# Substitutions in a minibinder against dUTP diphosphatase

The target is dUTP diphosphatase: MRPQRQYHNDAGFDLSTKMPVLIYPGEVIYVATGYYPDKHDIPDGSVGLVFARSSLSKKGLLLANSVGVIDAGYEGEVLVPLWNMSKDTPVVLEEHERIAQIVIVKLEGTSALYAQPPVQAGERGKGGFGSTGKVN

The starting minibinder is: MRFDPRVGILIVDFDGYEFGVAKDGQIIPTAGSSNPKNMLKALELAEKHEKELREKFFYYFPDATEKNFEKVMKNIRKEIKELKKELQ

Structure prediction before any mutation:
Amino acid sequence: MRPQRQYHNDAGFDLSTKMPVLIYPGEVIYVATGYYPDKHDIPDGSVGLVFARSSLSKKGLLLANSVGVIDAGYEGEVLVPLWNMSKDTPVVLEEHERIAQIVIVKLEGTSALYAQPPVQAGERGKGGFGSTGKVN
Amino acid sequence: MRFDPRVGILIVDFDGYEFGVAKDGQIIPTAGSSNPKNMLKALELAEKHEKELREKFFYYFPDATEKNFEKVMKNIRKEIKELKKELQ
């Protein structure tokens, strides 16, 4: 599913559930969006940042990773990890319910941090959520 | 199997593989089935045990229709096909 903006000047593009989802209190679920970025969606020198929509907090849901970071070259499905922080209230999300938004941001390419060689050669591909391990 | 009246969802469980079913026939992943391999196993077991699933569905949703249950099985079969393709 291709993300869309509600209004022309919005920075964020909506991400929606691919299927309904049931999240029990205290659980984290990686919610599928059906969105697979192509190479033009997040171009080299840019990043996709995934933010929760305000409607999630009204349901007692938070992003488990705070903000999703989608690197340029990621070819996998964008997953949205949702945590049900309530003590006793299960949450059902509907199919195609808008849960998050992705904002495309240009990186500050002049930062000296980018002069350092990466630990891995090549591109990320479809790897996500801890695919490179905990330490270098 | 168990029914959660807080959300109106039947939790279908065979051999510890679970997913949810709503009265209208929607298939609802849970944390236990958010992994595609676990979801596929849960759905295949449910398809194999369709007779028991049907019995429990109408027990917990006594005002459901045959069209509702036909939708359940249609959605199970559709999702099995899609997950098998995804997991190749």

Every structure and binding outcome described here comes from computational prediction rather than measurement.

## Isoleucine 28 to glycine

The binder's Ile28, on strand 4, rests against target Pro20, Val21 and Leu22. When it becomes glycine, predicted affinity decreases. Gly28 only grazes Pro20, the binder shifts, and its Thr30 loses contact with Leu22. This nonpolar patch probably needs a side chain to cover it. The starting design remains the parent sequence, on which the next mutant is built.

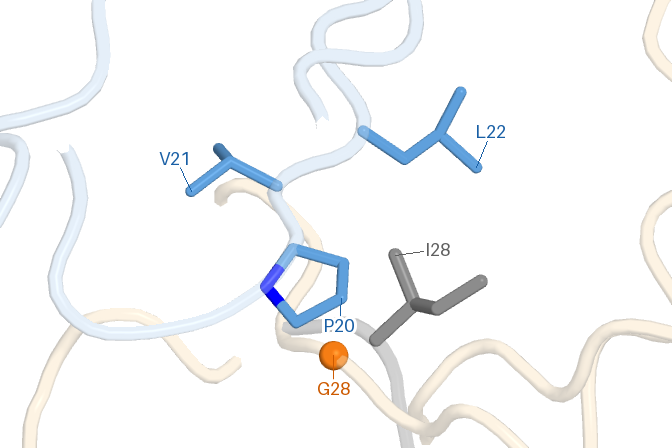
Isoleucine 28 to glycine, with the old side chain in gray, the new residue in orange, and target Pro20, Val21 and Leu22 in blue. The close-ups each come from a single predicted structure, whose polar contacts are dashed; the text goes by what most predictions agree on, which may be fewer bonds.

## Alanine 31 to arginine and methionine 39 to phenylalanine

In the binder, loop residue Ala31 touches target Glu27, while Met39 on helix 1 makes no lasting contact. This mutant is predicted to bind more tightly and becomes the parent sequence. Arg31 lies against target Glu27 and Ile29, and Phe39 meets target Met19. A positive charge near glutamate and an aromatic ring against methionine are both plausible gains, but their contributions cannot be separated here.

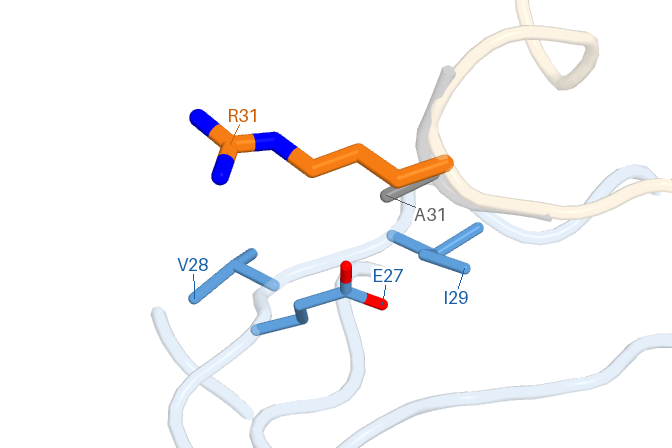
Alanine 31 to arginine, beside target Glu27, Val28 and Ile29.

## Arginine 6 to serine, glutamine 26 to isoleucine and isoleucine 28 to asparagine

Arg6, in a binder loop, touches target Pro90 and hydrogen-bonds to the backbone of target Asp88. On binder strand 4, Gln26 brushes target Pro20 and Ile28 covers the nonpolar patch. Predicted affinity decreases sharply, and the parent sequence stays. No reliable binding arrangement emerges. Polar asparagine may suit the patch poorly, though any of the substitutions could contribute.

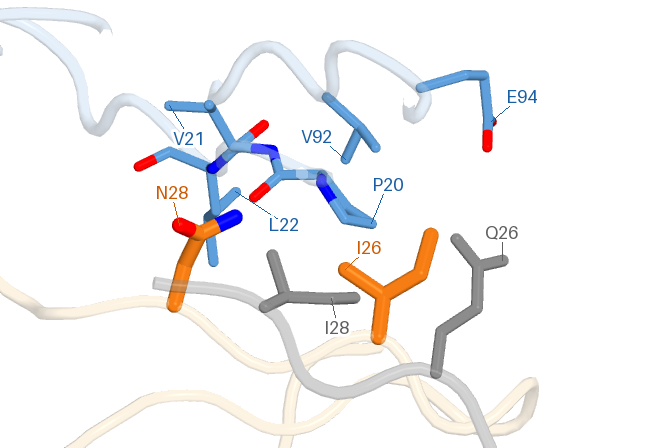
Isoleucine 28 to asparagine and glutamine 26 to isoleucine, near target Pro20, Val21 and Leu22.

## Arginine 6 to phenylalanine, isoleucine 11 to phenylalanine and isoleucine 28 to methionine

Binder Arg6 and Ile28 change again, now with Ile11, which lightly touches target Leu22 and Tyr24 from strand 2. The combination is expected to reduce affinity greatly and is dropped. The binder cannot be placed with confidence, so crowding by the new side chains is only a guess.

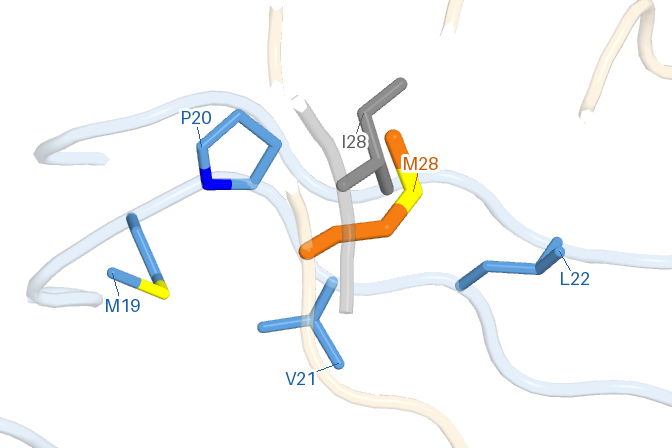
Isoleucine 28 to methionine, with target Met19, Pro20, Val21 and Leu22.

## Arginine 6 to glutamate and isoleucine 28 to phenylalanine

These substitutions reverse the binder's charge near target Asp88 and enlarge the side chain facing target Pro20, Val21 and Leu22. The mutant is predicted to bind far more weakly, leaving the parent sequence in place. Again there is no dependable complex to inspect. Charge repulsion and an oversized ring are both possible causes.

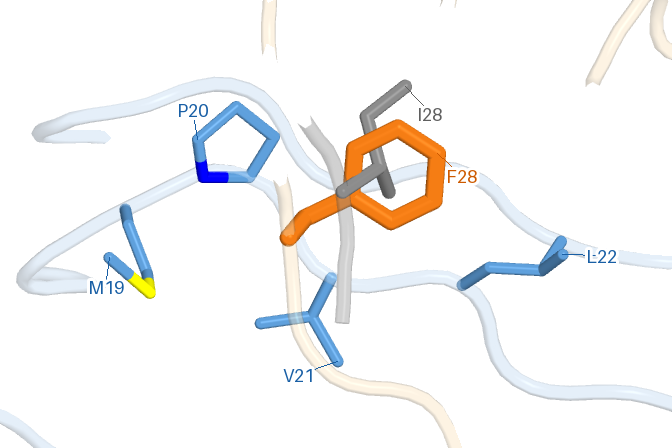
Isoleucine 28 to phenylalanine, with target Met19 through Leu22.

## Glutamine 26 to serine

Binder Gln26 makes only glancing contact with target Pro20. Shortening it to serine leaves predicted affinity about the same, and the substitution is not kept. Ser26 has no persistent partner, suggesting that the original contact is worth little.

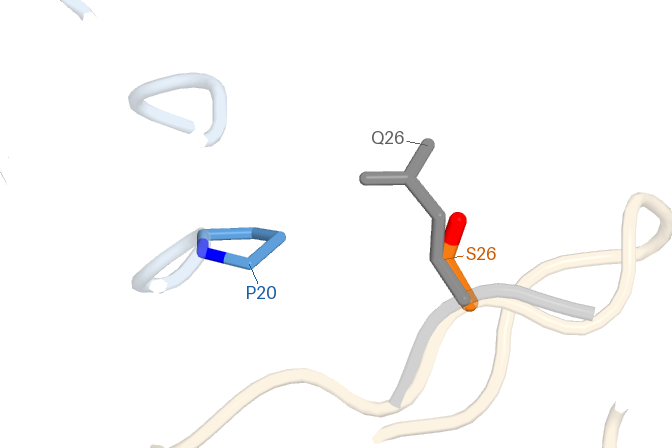
Glutamine 26 to serine, near target Pro20.

## Proline 29 to glutamine

Binder Pro29, on strand 4, sits against target Met19 and shares a backbone hydrogen bond with target Leu22. With glutamine here, predicted affinity increases, giving a new parent sequence.

Gln29 contacts target Met19, Val21 and Ile29. Its backbone pairs with both Pro20 and Leu22, while its side chain hydrogen-bonds to the target backbone at Tyr30 and Ala32. Proline lacks a backbone NH, so glutamine probably helps both by supplying that donor and by reaching further with its amide. Elsewhere, binder Ser34 bonds to the backbone of target Tyr30, binder Gln26 bonds to target Glu95, and binder Asp4 settles against target Tyr24.

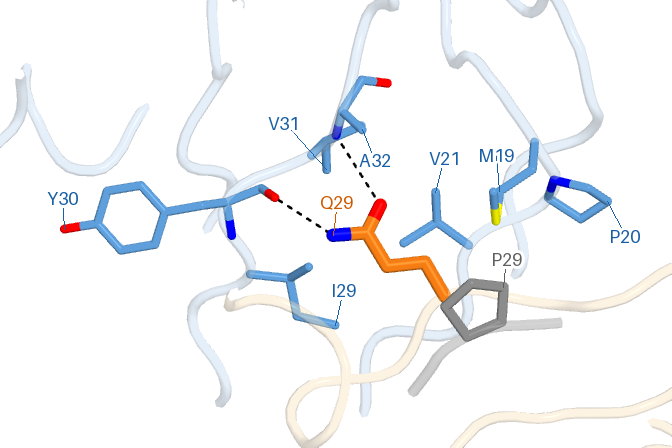
Proline 29 to glutamine, among target Met19, Pro20, Val21, Ile29, Tyr30 and Ala32.

## Isoleucine 11 to valine, glutamine 29 to tyrosine and arginine 31 to glutamine

In the parent sequence, Ile11 skims target Leu22 and Tyr24, Gln29 holds its hydrogen-bond network, and Arg31 forms a salt bridge with target Glu27. Replacing them brings a large decrease in predicted affinity, so the mutant is discarded.

Tyr29 keeps the backbone pairing but loses the bonds to target Tyr30 and Ala32. Gln31 trades the salt bridge for a bond to the backbone of target Val28. Val11 contacts Tyr24, while binder Asp4 loses its hydrogen bond there. The lost polar interactions together probably outweigh the gains.

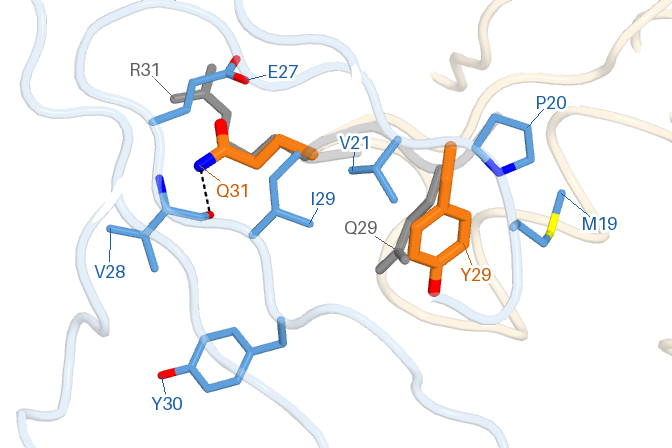
Glutamine 29 to tyrosine and arginine 31 to glutamine, with target Met19, Val21, Glu27, Val28 and Ile29.

## Arginine 31 to proline

Binder Arg31 lies along target Ile29 and pairs with target Glu27. Proline is expected to reduce affinity, so arginine stays. Pro31 touches only Glu27, without a salt bridge, and binder Asp4 and Val7 lose their packing against target Tyr24 and Leu22, respectively. The missing charge or a stiffer loop could be responsible.

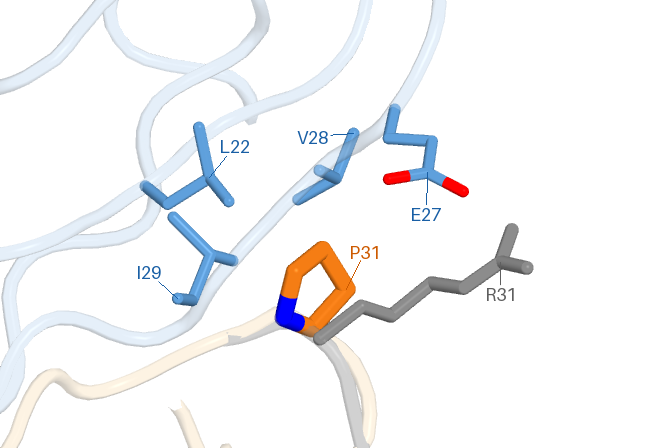
Arginine 31 to proline, near target Leu22, Glu27 and Ile29.

## Glutamine 26 to serine and isoleucine 28 to valine

Binder Gln26 now touches target Pro20 and bonds to Glu95, while binder Ile28 still covers the nonpolar patch. This mutant is predicted to bind about as tightly as the parent sequence, which is retained. Ser26 keeps the Pro20 contact without the hydrogen bond, and Val28 reaches the same residues as isoleucine. A smaller branched side chain apparently suffices.

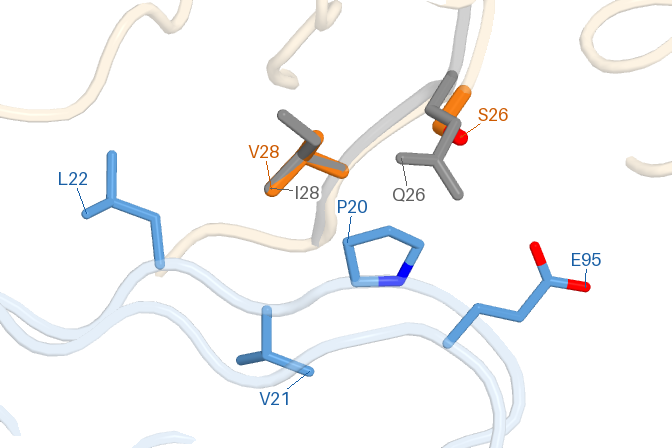
Isoleucine 28 to valine and glutamine 26 to serine, with target Pro20, Val21, Leu22 and Glu95.

## Aspartate 4 to glutamine, isoleucine 9 to methionine and isoleucine 11 to arginine

Asp4 on binder strand 1 leans on target Tyr24 and hydrogen-bonds to it. On strand 2, Ile9 contacts target Leu22, and Ile11 grazes both target residues. Predicted affinity decreases greatly, and nothing is carried forward. Gln4 keeps the hydrogen bond but not the packing, Met9 still meets Leu22, and Arg11 just reaches Tyr24. These modest contact changes do not explain so large a loss.

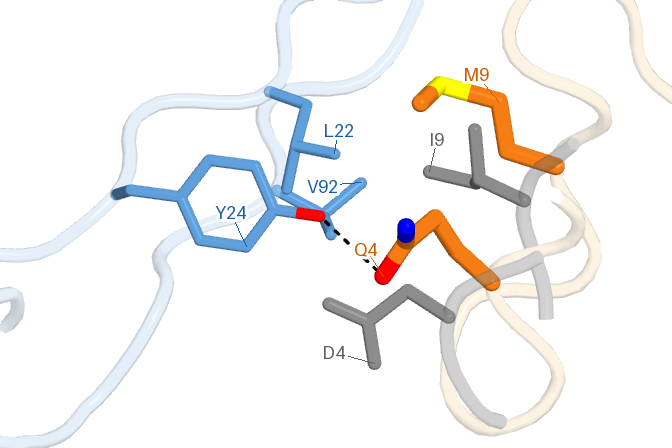
Isoleucine 9 to methionine and aspartate 4 to glutamine, with target Leu22, Tyr24 and Val92.

## Alanine 22 to methionine, isoleucine 28 to valine and glutamate 86 to alanine

Binder Ala22, on strand 3, has no stable target contact, and Ile28 covers the nonpolar patch. Glu86, on binder helix 3, touches and hydrogen-bonds to target Tyr36 but lies near the negatively charged target Glu77. Together the substitutions are expected to enhance affinity, and this mutant becomes the parent sequence.

Met22 reaches target Pro20, Val28 preserves the patch contacts, and Ala86 makes a backbone hydrogen bond with target Lys126. The bonds to target Tyr36 and Glu95 disappear. Since valine made little difference earlier alongside Ser26, added packing or relief of charge repulsion seems the likelier source of the gain.

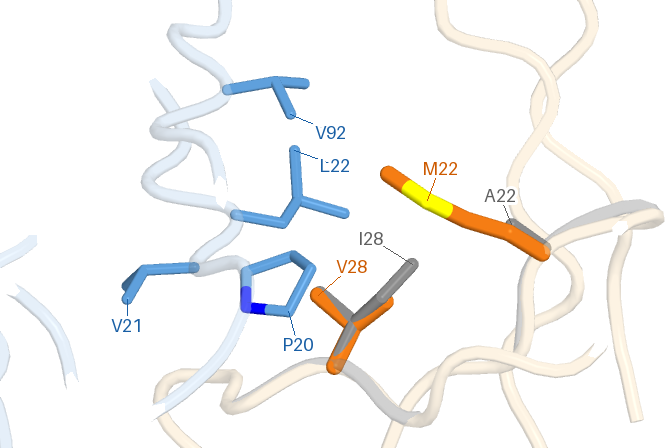
Isoleucine 28 to valine and alanine 22 to methionine, with target Pro20, Val21, Leu22 and Val92.

## Threonine 30 to glutamate and arginine 31 to lysine

Binder loop residue Thr30 brushes target Leu22 and Ile29, and its neighbor Arg31 contacts target Glu27 and Ile29. Predicted affinity is essentially unchanged, so the parent sequence stands. Glu30 remains peripheral, and Lys31 touches only Glu27. A flexible, positive side chain may matter more here than contact with Ile29.

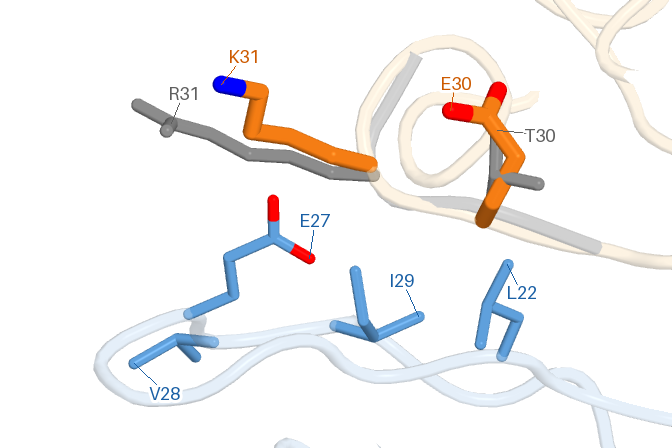
Arginine 31 to lysine and threonine 30 to glutamate, near target Leu22, Glu27 and Ile29.

## Methionine 22 to glutamate

Binder Met22 rests on target Pro20. Glutamate has little effect on predicted affinity and is not adopted. Glu22 also contacts Pro20, and binder Gln26 regains its bond to target Glu95. The contact seems to tolerate either a nonpolar or a charged tip.

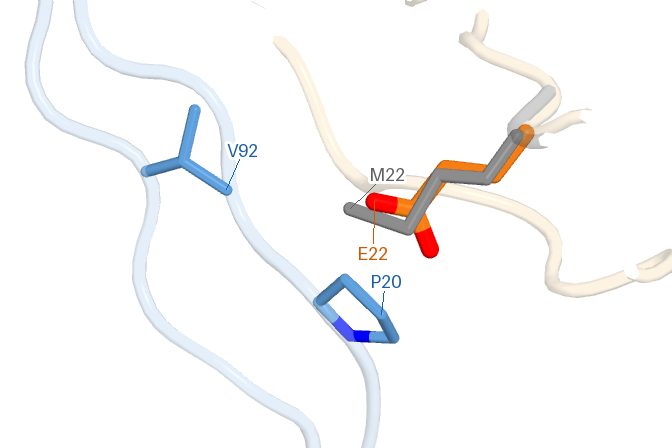
Methionine 22 to glutamate, beside target Pro20 and Val92.

## Glutamine 29 to arginine and phenylalanine 39 to leucine

Binder Gln29 and Phe39 both contact target Met19, and Gln29 also bonds to the target backbone. The mutant is predicted to bind more weakly and is set aside. Arg29 preserves the backbone pairing but loses target Ile29, Tyr30 and Ala32, while Leu39 scarcely reaches Met19. Binder Ile27 gains contact with Met19, but binder Val7, Met22 and Ser34 each lose an interaction. Like tyrosine, arginine appears unable to reproduce glutamine's fit, though losing the ring at 39 may also matter.

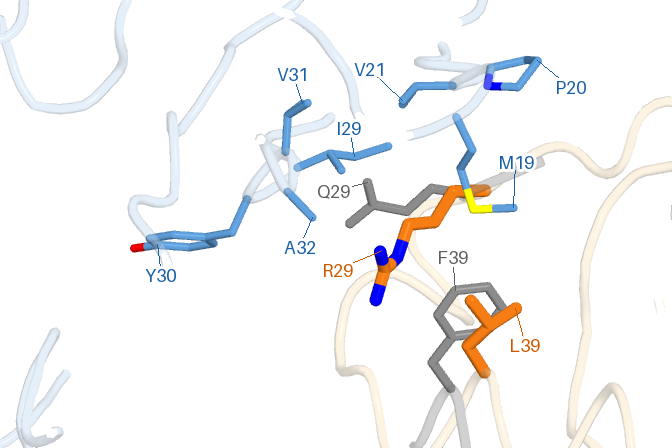
Glutamine 29 to arginine and phenylalanine 39 to leucine, with target Met19, Val21, Ile29, Tyr30 and Ala32.

## Arginine 6 to valine

Binder Arg6 now touches only target Pro90. With valine, predicted affinity holds about level, and the parent sequence is kept. Val6 makes no consistent contact, so arginine seems dispensable here. This casts suspicion on position 28 in the earlier mutants that changed both sites, although they had different residues at 6 and a different parent sequence.

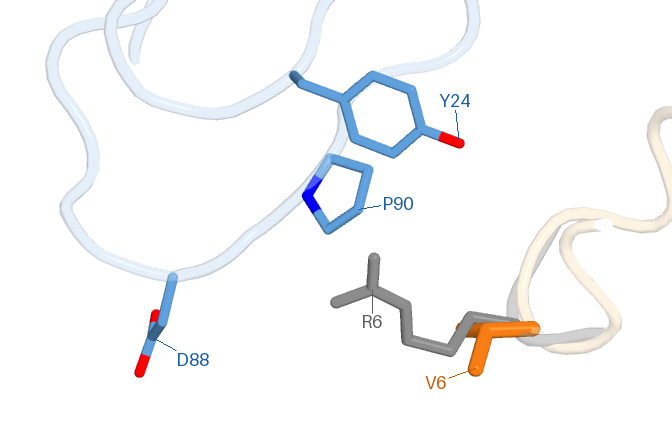
Arginine 6 to valine, near target Tyr24, Asp88 and Pro90.

## What the predictions favor

The best design overall is: MRFDPRVGILIVDFDGYEFGVMKDGQIVQTRGSSNPKNFLKALELAEKHEKELREKFFYYFPDATEKNFEKVMKNIRKEIKELKKALQ

It carries alanine 22 to methionine, isoleucine 28 to valine, proline 29 to glutamine, alanine 31 to arginine, methionine 39 to phenylalanine and glutamate 86 to alanine. It is predicted to bind far more tightly than the starting design, with a confidently modelled interface.

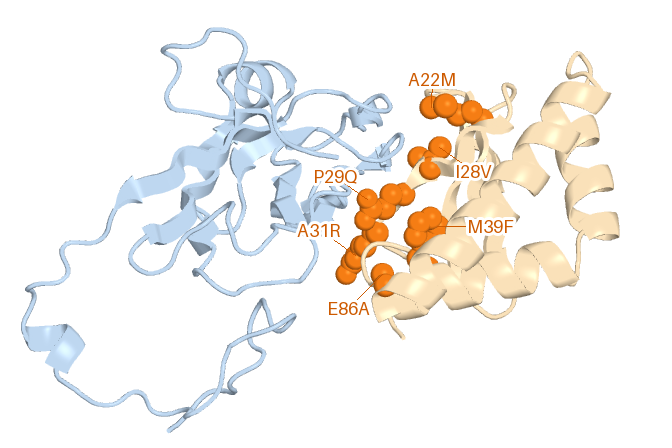
The final complex, with the target in pale blue, the binder in pale orange and the substituted side chains as orange spheres.

The predictions favor a binder strand paired with the target backbone at Pro20 and Leu22. On that strand, position 28 suits a branched nonpolar residue, isoleucine or valine, and position 29 suits glutamine, whose amide reaches the backbone of target Tyr30 and Ala32.

Around this core, the favored designs place arginine or lysine at 31 beside target Glu27. On evidence from combined substitutions only, they also favor Phe39 against target Met19, an uncharged residue at 86, and keeping binder Asp4, Ile9 and Ile11 near target Leu22 and Tyr24. Binder positions 6, 22, 26 and 30 tolerate at least some change. The predictions argue against glycine at 28 and proline at 29 or 31, and less directly against polar or bulkier residues at 28 and tyrosine or arginine at 29.